# Tuning a minibinder against a winged helix-turn-helix regulator

The starting design is a helical, 92-residue minibinder that finds no well-defined position on its target, a winged helix-turn-helix transcriptional regulator from Actinomycetes. All structures here are computed, and each outcome comes from comparing predicted interfaces, with nothing measured.

Target sequence: MKLLSRSAAEAYASWFRCVADPTRLQVLHALACELRPMRVGEVAEAVGIAQSTASVHLQRLLDDEFVLVDRSGTASWYLVNAACLEQFPQAADQVMGTLVGSIPLPDAEVEAPWHCRAEAMTTPL

Starting binder: MSEFDEYAFYLIDRLRKVARRAKRSGDSEEKEALVERLERLLQLLVHAVPFLPSKRIRRVVRRFIRQIAQEFRREIRNRRLLREMRRVARRR

Folding the sequences together gives this model.
């Protein structure tokens, strides 16, 4: 019998709060479907909302690390965080008692915001 | 190192783990699910390449993409993805 630890429950609750908005969920979904960097205008068009609305939701998703942004050029490019793609479905399954994930998350890595950095990323390929 | 450079290495690490498990899996349903996960992560990596500012890191990532494209050429069902991987893996 595996009851969710308090720290896992707190992290999952934070993740669910971030996506508890229909428009923001659609924004995240557009990025998750395209799996490529997108500009605010592209996201707005895909969802059918104003660019200012898309920008607000992208910033909220960025703040909680559901998405990443590249601002090095003249435009900002948003990309879904792969950690979200892998861990968010597992969170829902763990809460519901269905074990689906093949790669367990240590409690220390189940903190909000998401941690997409691999600490071993200094190892050359 | 930029956030996209760090993200690319994160993707490579995850891709290696998923790939190893997919190769050793004896269960066809599990293997199909792992290949689908592999394809989604590969799409993210392939599409991130133009945003990697370091020429050295881009070269490392392209080499990795080439290796996976060769290793999983029969398993990857998404033929458009495989073409994109091969295109991105070309040296420039």
């Amino acid at each position: 019998m595996k009851l969710l630890s308090r720290s896992a429950a707190e992290a999952y609750a934070s993740w669910f709060r971030c996506v508890a908005d229909p428009t923001r969920l659609q924004v995240l979904h557009a990025l998750a479907c395209e799996l490529r960097p997108m500009r605010v205008g592209e996201v707005a068009e895909a969802v059918g909302i104003a660019q200012s609305t898309a920008s607000v939701h992208l910033q909220r998703l960025l703040d909680d690390e559901f998405v990443l942004v590249d601002r090095s050029g003249t435009a900002s490019w948003y990309l879904v965080n792969a950690a979200c793609l892998e861990q968010f479905p597992q969170a829902a399954d763990q809460v519901m008692g269905t074990l689906v994930g093949s790669i367990p998350l240590p409690d220390a890595e189940v903190e909000a915001p998401w941690h997409c950095r691999a600490e071993a990323m200094t190892t050359p390929l | 190192m930029s956030e996209f450079d760090e993200y690319a290495f994160y993707l490579i690490d995850r891709l290696r783990k998923v790939a190893r498990r997919a190769k050793r899996s004896g269960d066809s349903e599990e293997k199909e699910a792992l290949v689908e996960r592999l394809e989604r992560l590969l799409q993210l990596l392939v599409h991130a390449v133009p945003f990697l500012p370091s020429k050295r890191i881009r070269r490392v990532v392209r080499r990795f993409i080439r290796q996976i494209a060769q290793e999983f050429r029969r398993e990857i069902r998404n033929r458009r993805l495989l073409r994109e991987m091969r295109r991105v893996a070309r040296r420039r």

Every mutation is made in the binder, on the best design so far, which I call the current lead.

## 1. Tyrosine in place of Phe51

Phe51 sits in the second helix and has no assignable contacts in the unsettled starting model. With tyrosine there, the binder is predicted to attach about as firmly as before. The added hydroxyl leaves the placement uncertain, so we learn little about this position, and phenylalanine stays.

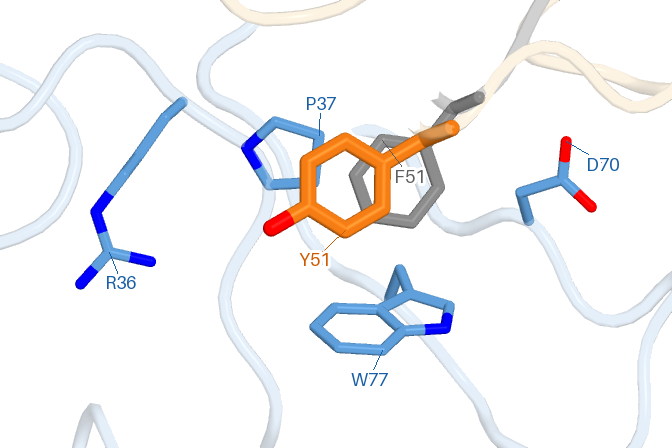
Tyrosine (orange) in place of binder Phe51 (gray), with target Arg36, Pro37, Asp70 and Trp77 (blue). Here and below, any dashes link polar atoms that lie close in one sampled model; the text goes by what most predictions agree on, which may be fewer bonds.

## 2. Lysine in place of Pro53

Pro53 lies in the loop after the second helix, likewise without reliable contacts. The lysine variant is modelled as a far stronger binder and becomes the current lead. The complex now has a defined arrangement, with Lys53 hydrogen bonding to target Ser72. A long, positive side chain probably suits this polar spot near target Asp70, though removing proline's backbone constraint may also help.

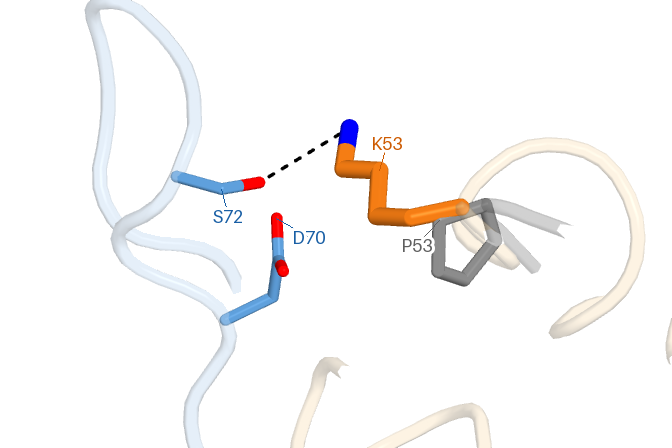
Lysine in place of Pro53, with target Asp70 and Ser72.

## 3. Aspartate in place of His47

His47, in the second helix, hydrogen bonds to the target's Leu35 backbone and rests against its Arg36. Computationally, the aspartate variant binds much less favorably than the current lead. It no longer docks convincingly, perhaps because a short carboxylate can neither donate a hydrogen bond nor offer a ring for packing.

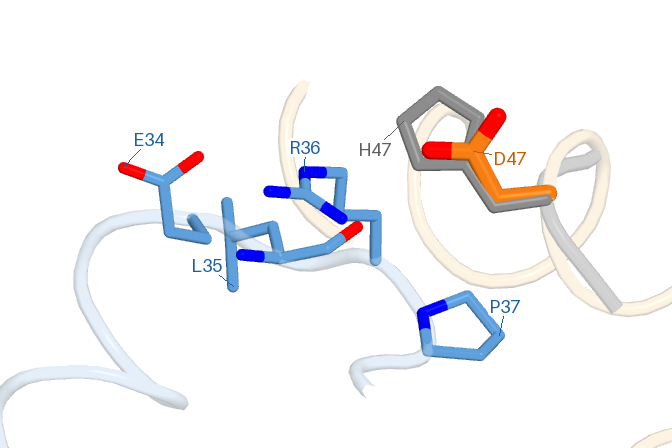
Aspartate in place of His47, with target Glu34 through Pro37.

## 4. Tyrosine in place of Phe4

Phe4, early in the first helix, nestles among target Pro37, Leu68, Val69, Asp70 and Leu79. Carrying tyrosine, the binder is expected to hold on far less firmly. Tyr4 gains a hydrogen bond to the target's Trp77 backbone but loses Leu68 and Val69. Accommodating the hydroxyl seems to cost more in nonpolar packing than the bond repays.

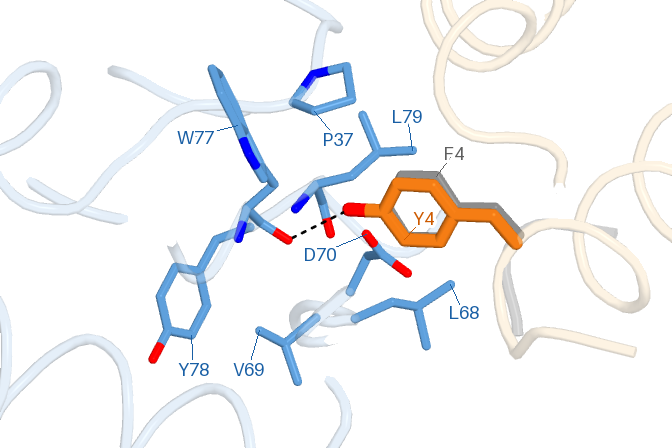
Tyrosine in place of Phe4, with target Pro37, Leu68, Val69, Asp70, Trp77 and Leu79.

## 5. Valine in place of Tyr10

From the first helix, Tyr10 lies across target Ala82, Ala83, Cys116 and Arg117. This variant is a weaker predicted binder than the current lead. Val10 only grazes Cys116, the binder shifts, and Lys53 loses its bond to target Ser72. Valine is probably too short to span this surface, and new contacts elsewhere do not compensate.

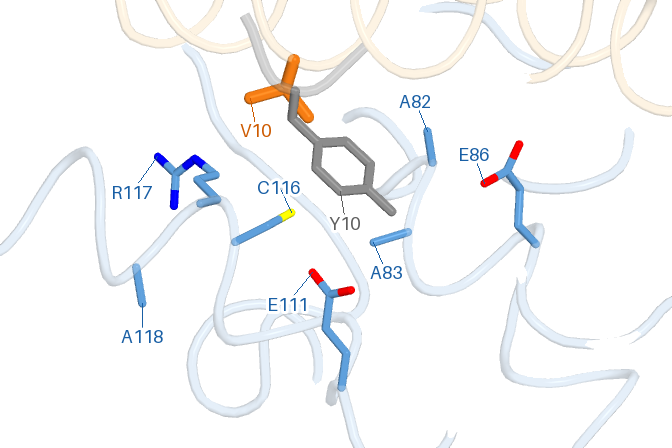
Valine in place of Tyr10, with target Ala82, Ala83, Cys116 and Arg117.

## 6. Tyrosine in place of Arg37

Arg37, in the second helix, forms a salt bridge with target Glu86 and touches target Leu105. Computed binding with tyrosine compares very unfavorably with the current lead. The ring leans on Glu86 but cannot pair with its charge, which likely accounts for at least part of the drop.

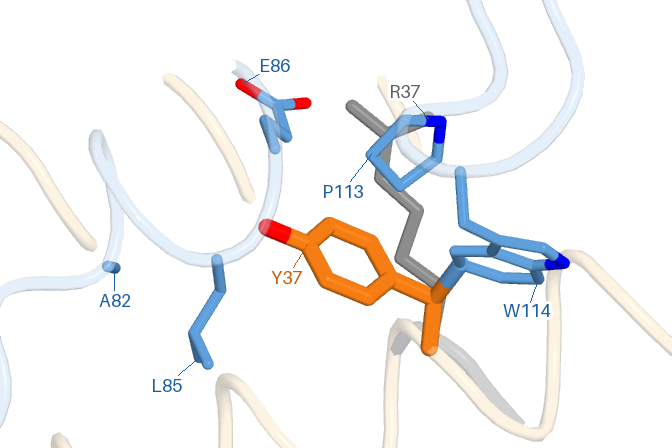
Tyrosine in place of Arg37, with the old binder laid onto the new pose and target Ala82, Leu85 and Glu86 shown.

## 7. Tyrosine in place of Leu44

Leu44, also in the second helix, meets a nonpolar patch formed by target Leu35, Leu79 and Ala82. The tyrosine variant is predicted to attach much less firmly. The model cannot place it reliably, suggesting that a long, polar-tipped ring fits poorly where leucine sits.

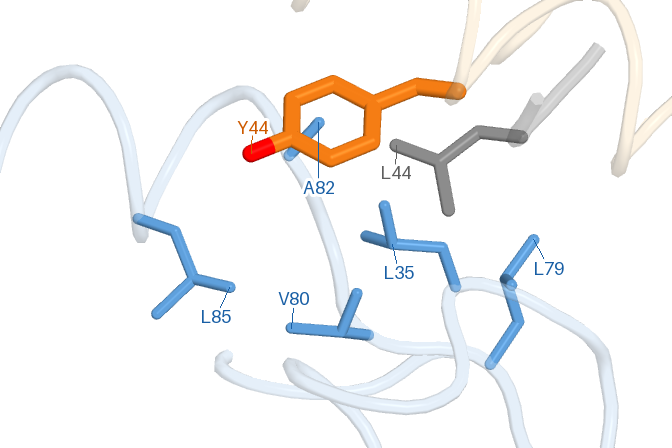
Tyrosine in place of Leu44, with target Leu35, Leu79, Val80 and Ala82.

## 8. Tyrosine in place of Arg14

Arg14 reaches from the first helix to make another salt bridge with target Glu86. With tyrosine, the design is modelled as a far weaker binder. Tyr14 merely rests against the glutamate, and binder Tyr7 loses its hydrogen bond to the target's Val80 backbone. Glu86 appears to favor a positive partner from each helix.

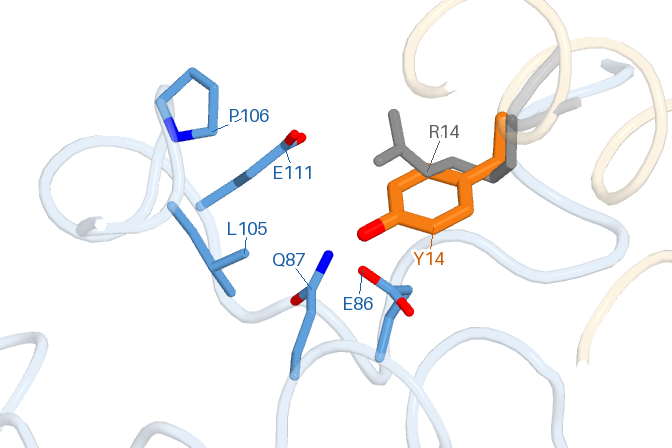
Tyrosine in place of Arg14, with target Glu86 and Gln87.

## 9. Lysine in place of Leu44

This variant returns to the leucine that covers target Leu35, Leu79 and Ala82. Computationally, lysine binds far less favorably than the current lead. Again no dependable docking emerges, plausibly because burying a charge is costly. Together with the tyrosine result, this points to a site that prefers a compact, nonpolar side chain.

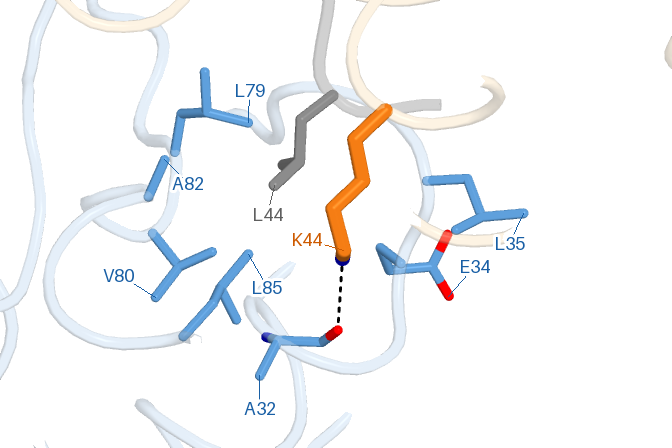
Lysine in place of Leu44, with target Leu35, Leu79, Val80 and Ala82.

## 10. Glutamate in place of Arg37

This mutation reverses the charge of the arginine that pairs with target Glu86 and touches Leu105. The binder is expected to attach less firmly as a result. Glu37 contacts target Ile103, but it also puts a negative charge beside Glu86, presumably trading attraction for repulsion. The contacts do not explain why tyrosine costs even more.

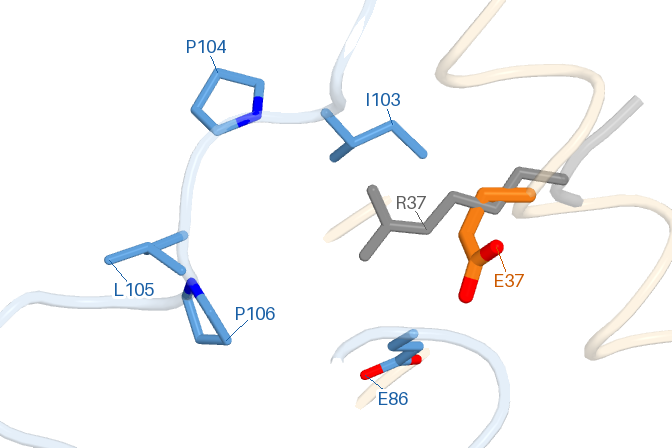
Glutamate in place of Arg37, with target Glu86, Ile103 and Leu105.

## 11. Leucine in place of Ala33

Ala33, in the second helix, just brushes target Ile103. The leucine variant is predicted to be about as effective a binder as the current lead, so alanine stays. Leu33 finds no consistent partner, suggesting that the extra bulk has little to grip at this edge of the interface.

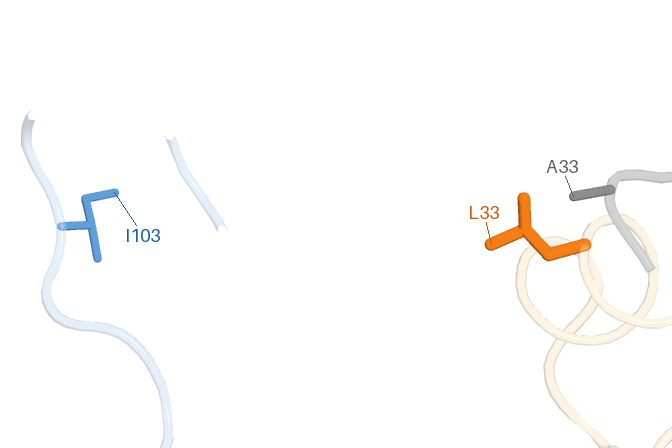
Leucine in place of Ala33, with target Ile103.

## 12. Histidine in place of Tyr7

Tyr7, in the first helix, contacts target Leu68, Leu79, Asn81 and Ala82, and hydrogen bonds to the backbone at Val80 and Ala82. Computed binding is far more favorable with histidine, making this the current lead, with Lys53 retained.

His7 keeps Leu68 and Ala82, including the Ala82 hydrogen bond, and adds Cys116 while giving up the rest. Elsewhere, binder Leu11 now packs against target Ala82, and binder Arg14 and Leu41 against target Glu86. The smaller ring may let both helices seat better, though its own contacts alone do not explain the gain.

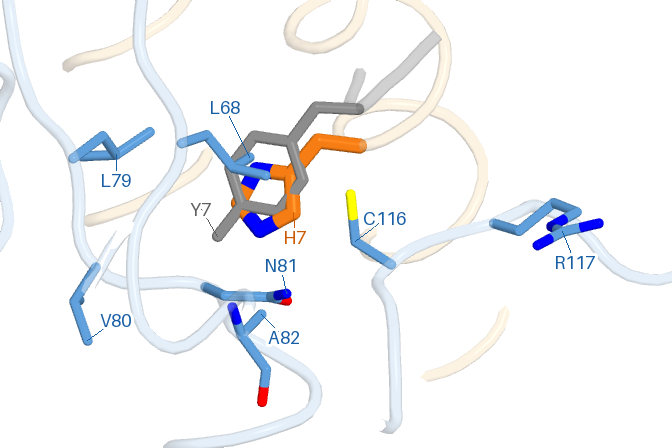
Histidine in place of Tyr7, with target Leu68, Leu79 through Ala82, and Cys116.

## 13. Phenylalanine in place of Arg37

In the current lead, Arg37 still pairs with target Glu86. Carrying phenylalanine, the binder is predicted to attach less firmly. The ring touches target Leu85, Glu86 and Ile103, but the salt bridge is gone, as is binder Leu41's contact with Glu86. Every replacement tried here lacks a positive charge, the likeliest shared reason for their losses.

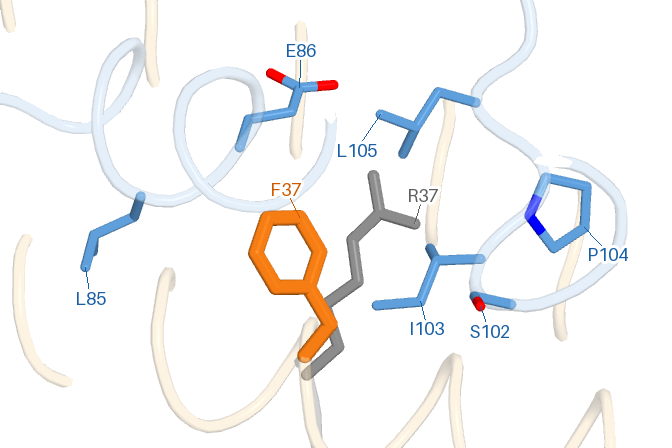
Phenylalanine in place of Arg37, with target Leu85, Glu86 and Ile103.

## 14. Alanine in place of Leu11

Leu11, in the first helix, sits against target Ala82. The alanine variant is a weaker binder in the model. Ala11 scarcely reaches Ala82, probably leaving a gap, and new hydrogen bonds from binder Glu3 and Tyr10 do not make up for it.

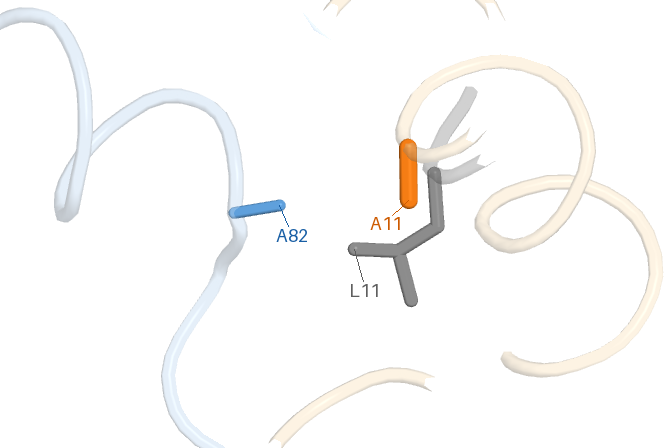
Alanine in place of Leu11, with target Ala82.

## 15. Valine in place of Phe51

With the binder now docked, Phe51 lies against target Pro37 and Trp77. Computationally, valine binds much less favorably than the current lead. Val51 keeps Pro37 but loses Trp77, even though binder Phe4 picks up contact with that tryptophan. An aromatic ring's reach and broad face seem to matter here.

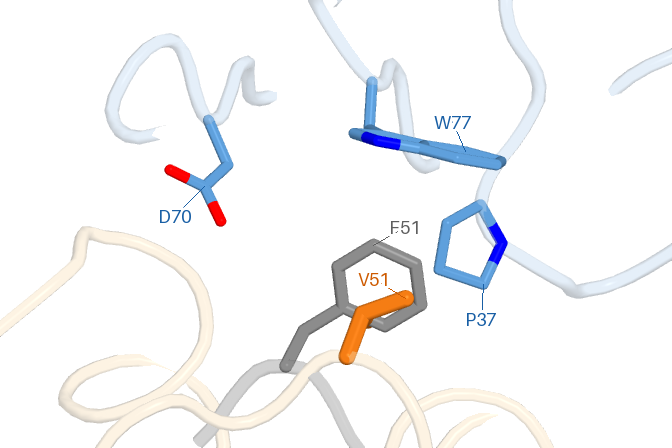
Valine in place of Phe51, with target Pro37, Asp70 and Trp77.

## 16. Arginine in place of Gln43

Gln43, in the second helix, rests on target Leu35. With arginine, the binder is expected to attach with about equal firmness, so glutamine stays. Arg43 keeps that contact and adds a hydrogen bond to the target's Cys33 backbone, which may do little more than replace one to water.

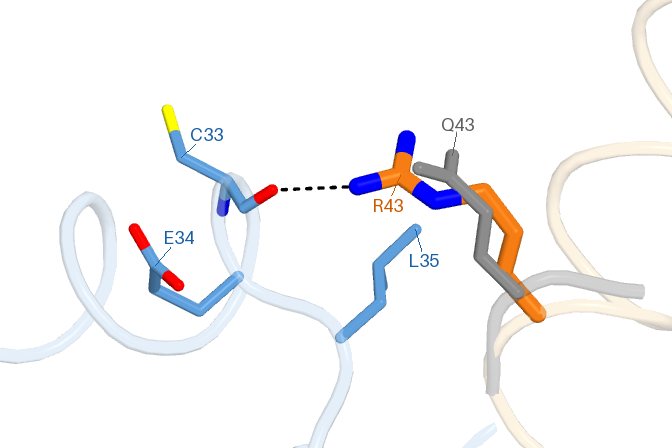
Arginine in place of Gln43, with target Cys33, Glu34 and Leu35.

## What this target wants from a binder

The best design overall carries lysine in place of Pro53 and histidine in place of Tyr7. It has a confidently modelled interface and far better predicted binding than the start.

Final binder: MSEFDEHAFYLIDRLRKVARRAKRSGDSEEKEALVERLERLLQLLVHAVPFLKSKRIRRVVRRFIRQIAQEFRREIRNRRLLREMRRVARRR

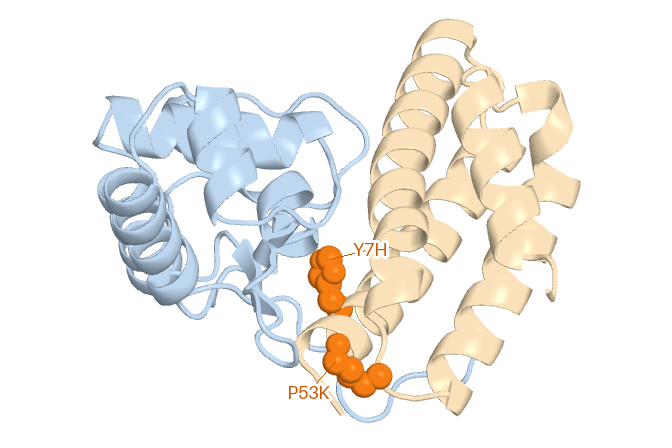
The final complex, with the target pale blue, the binder pale orange, and the changed side chains His7 and Lys53 as orange spheres.

The predictions favor a well-fitted nonpolar center. Binder Phe4 covers the target's strands around Leu68 and Leu79, Leu44 and Leu11 meet target Ala82, and Phe51 spans target Pro37 and Trp77. Position 10 favors a large ring over target Ala82, Ala83 and Cys116, while position 7 prefers histidine to the larger tyrosine. Both His7 and His47 combine ring packing with a hydrogen bond to the target's backbone.

Around that center, the predictions favor positive charge facing the target's acids. Binder Arg14 and Arg37 pair with target Glu86, and in the final model Lys53 forms a salt bridge with target Asp70 alongside its bond to Ser72.

They disfavor a hydroxyl on the ring at binder position 4, bulk or charge at 44, small side chains at 10, 11 and 51, acids at 37 and 47, and aromatic rings replacing either paired arginine. Positions 33 and 43 tolerate the larger residues tried, with no predicted gain.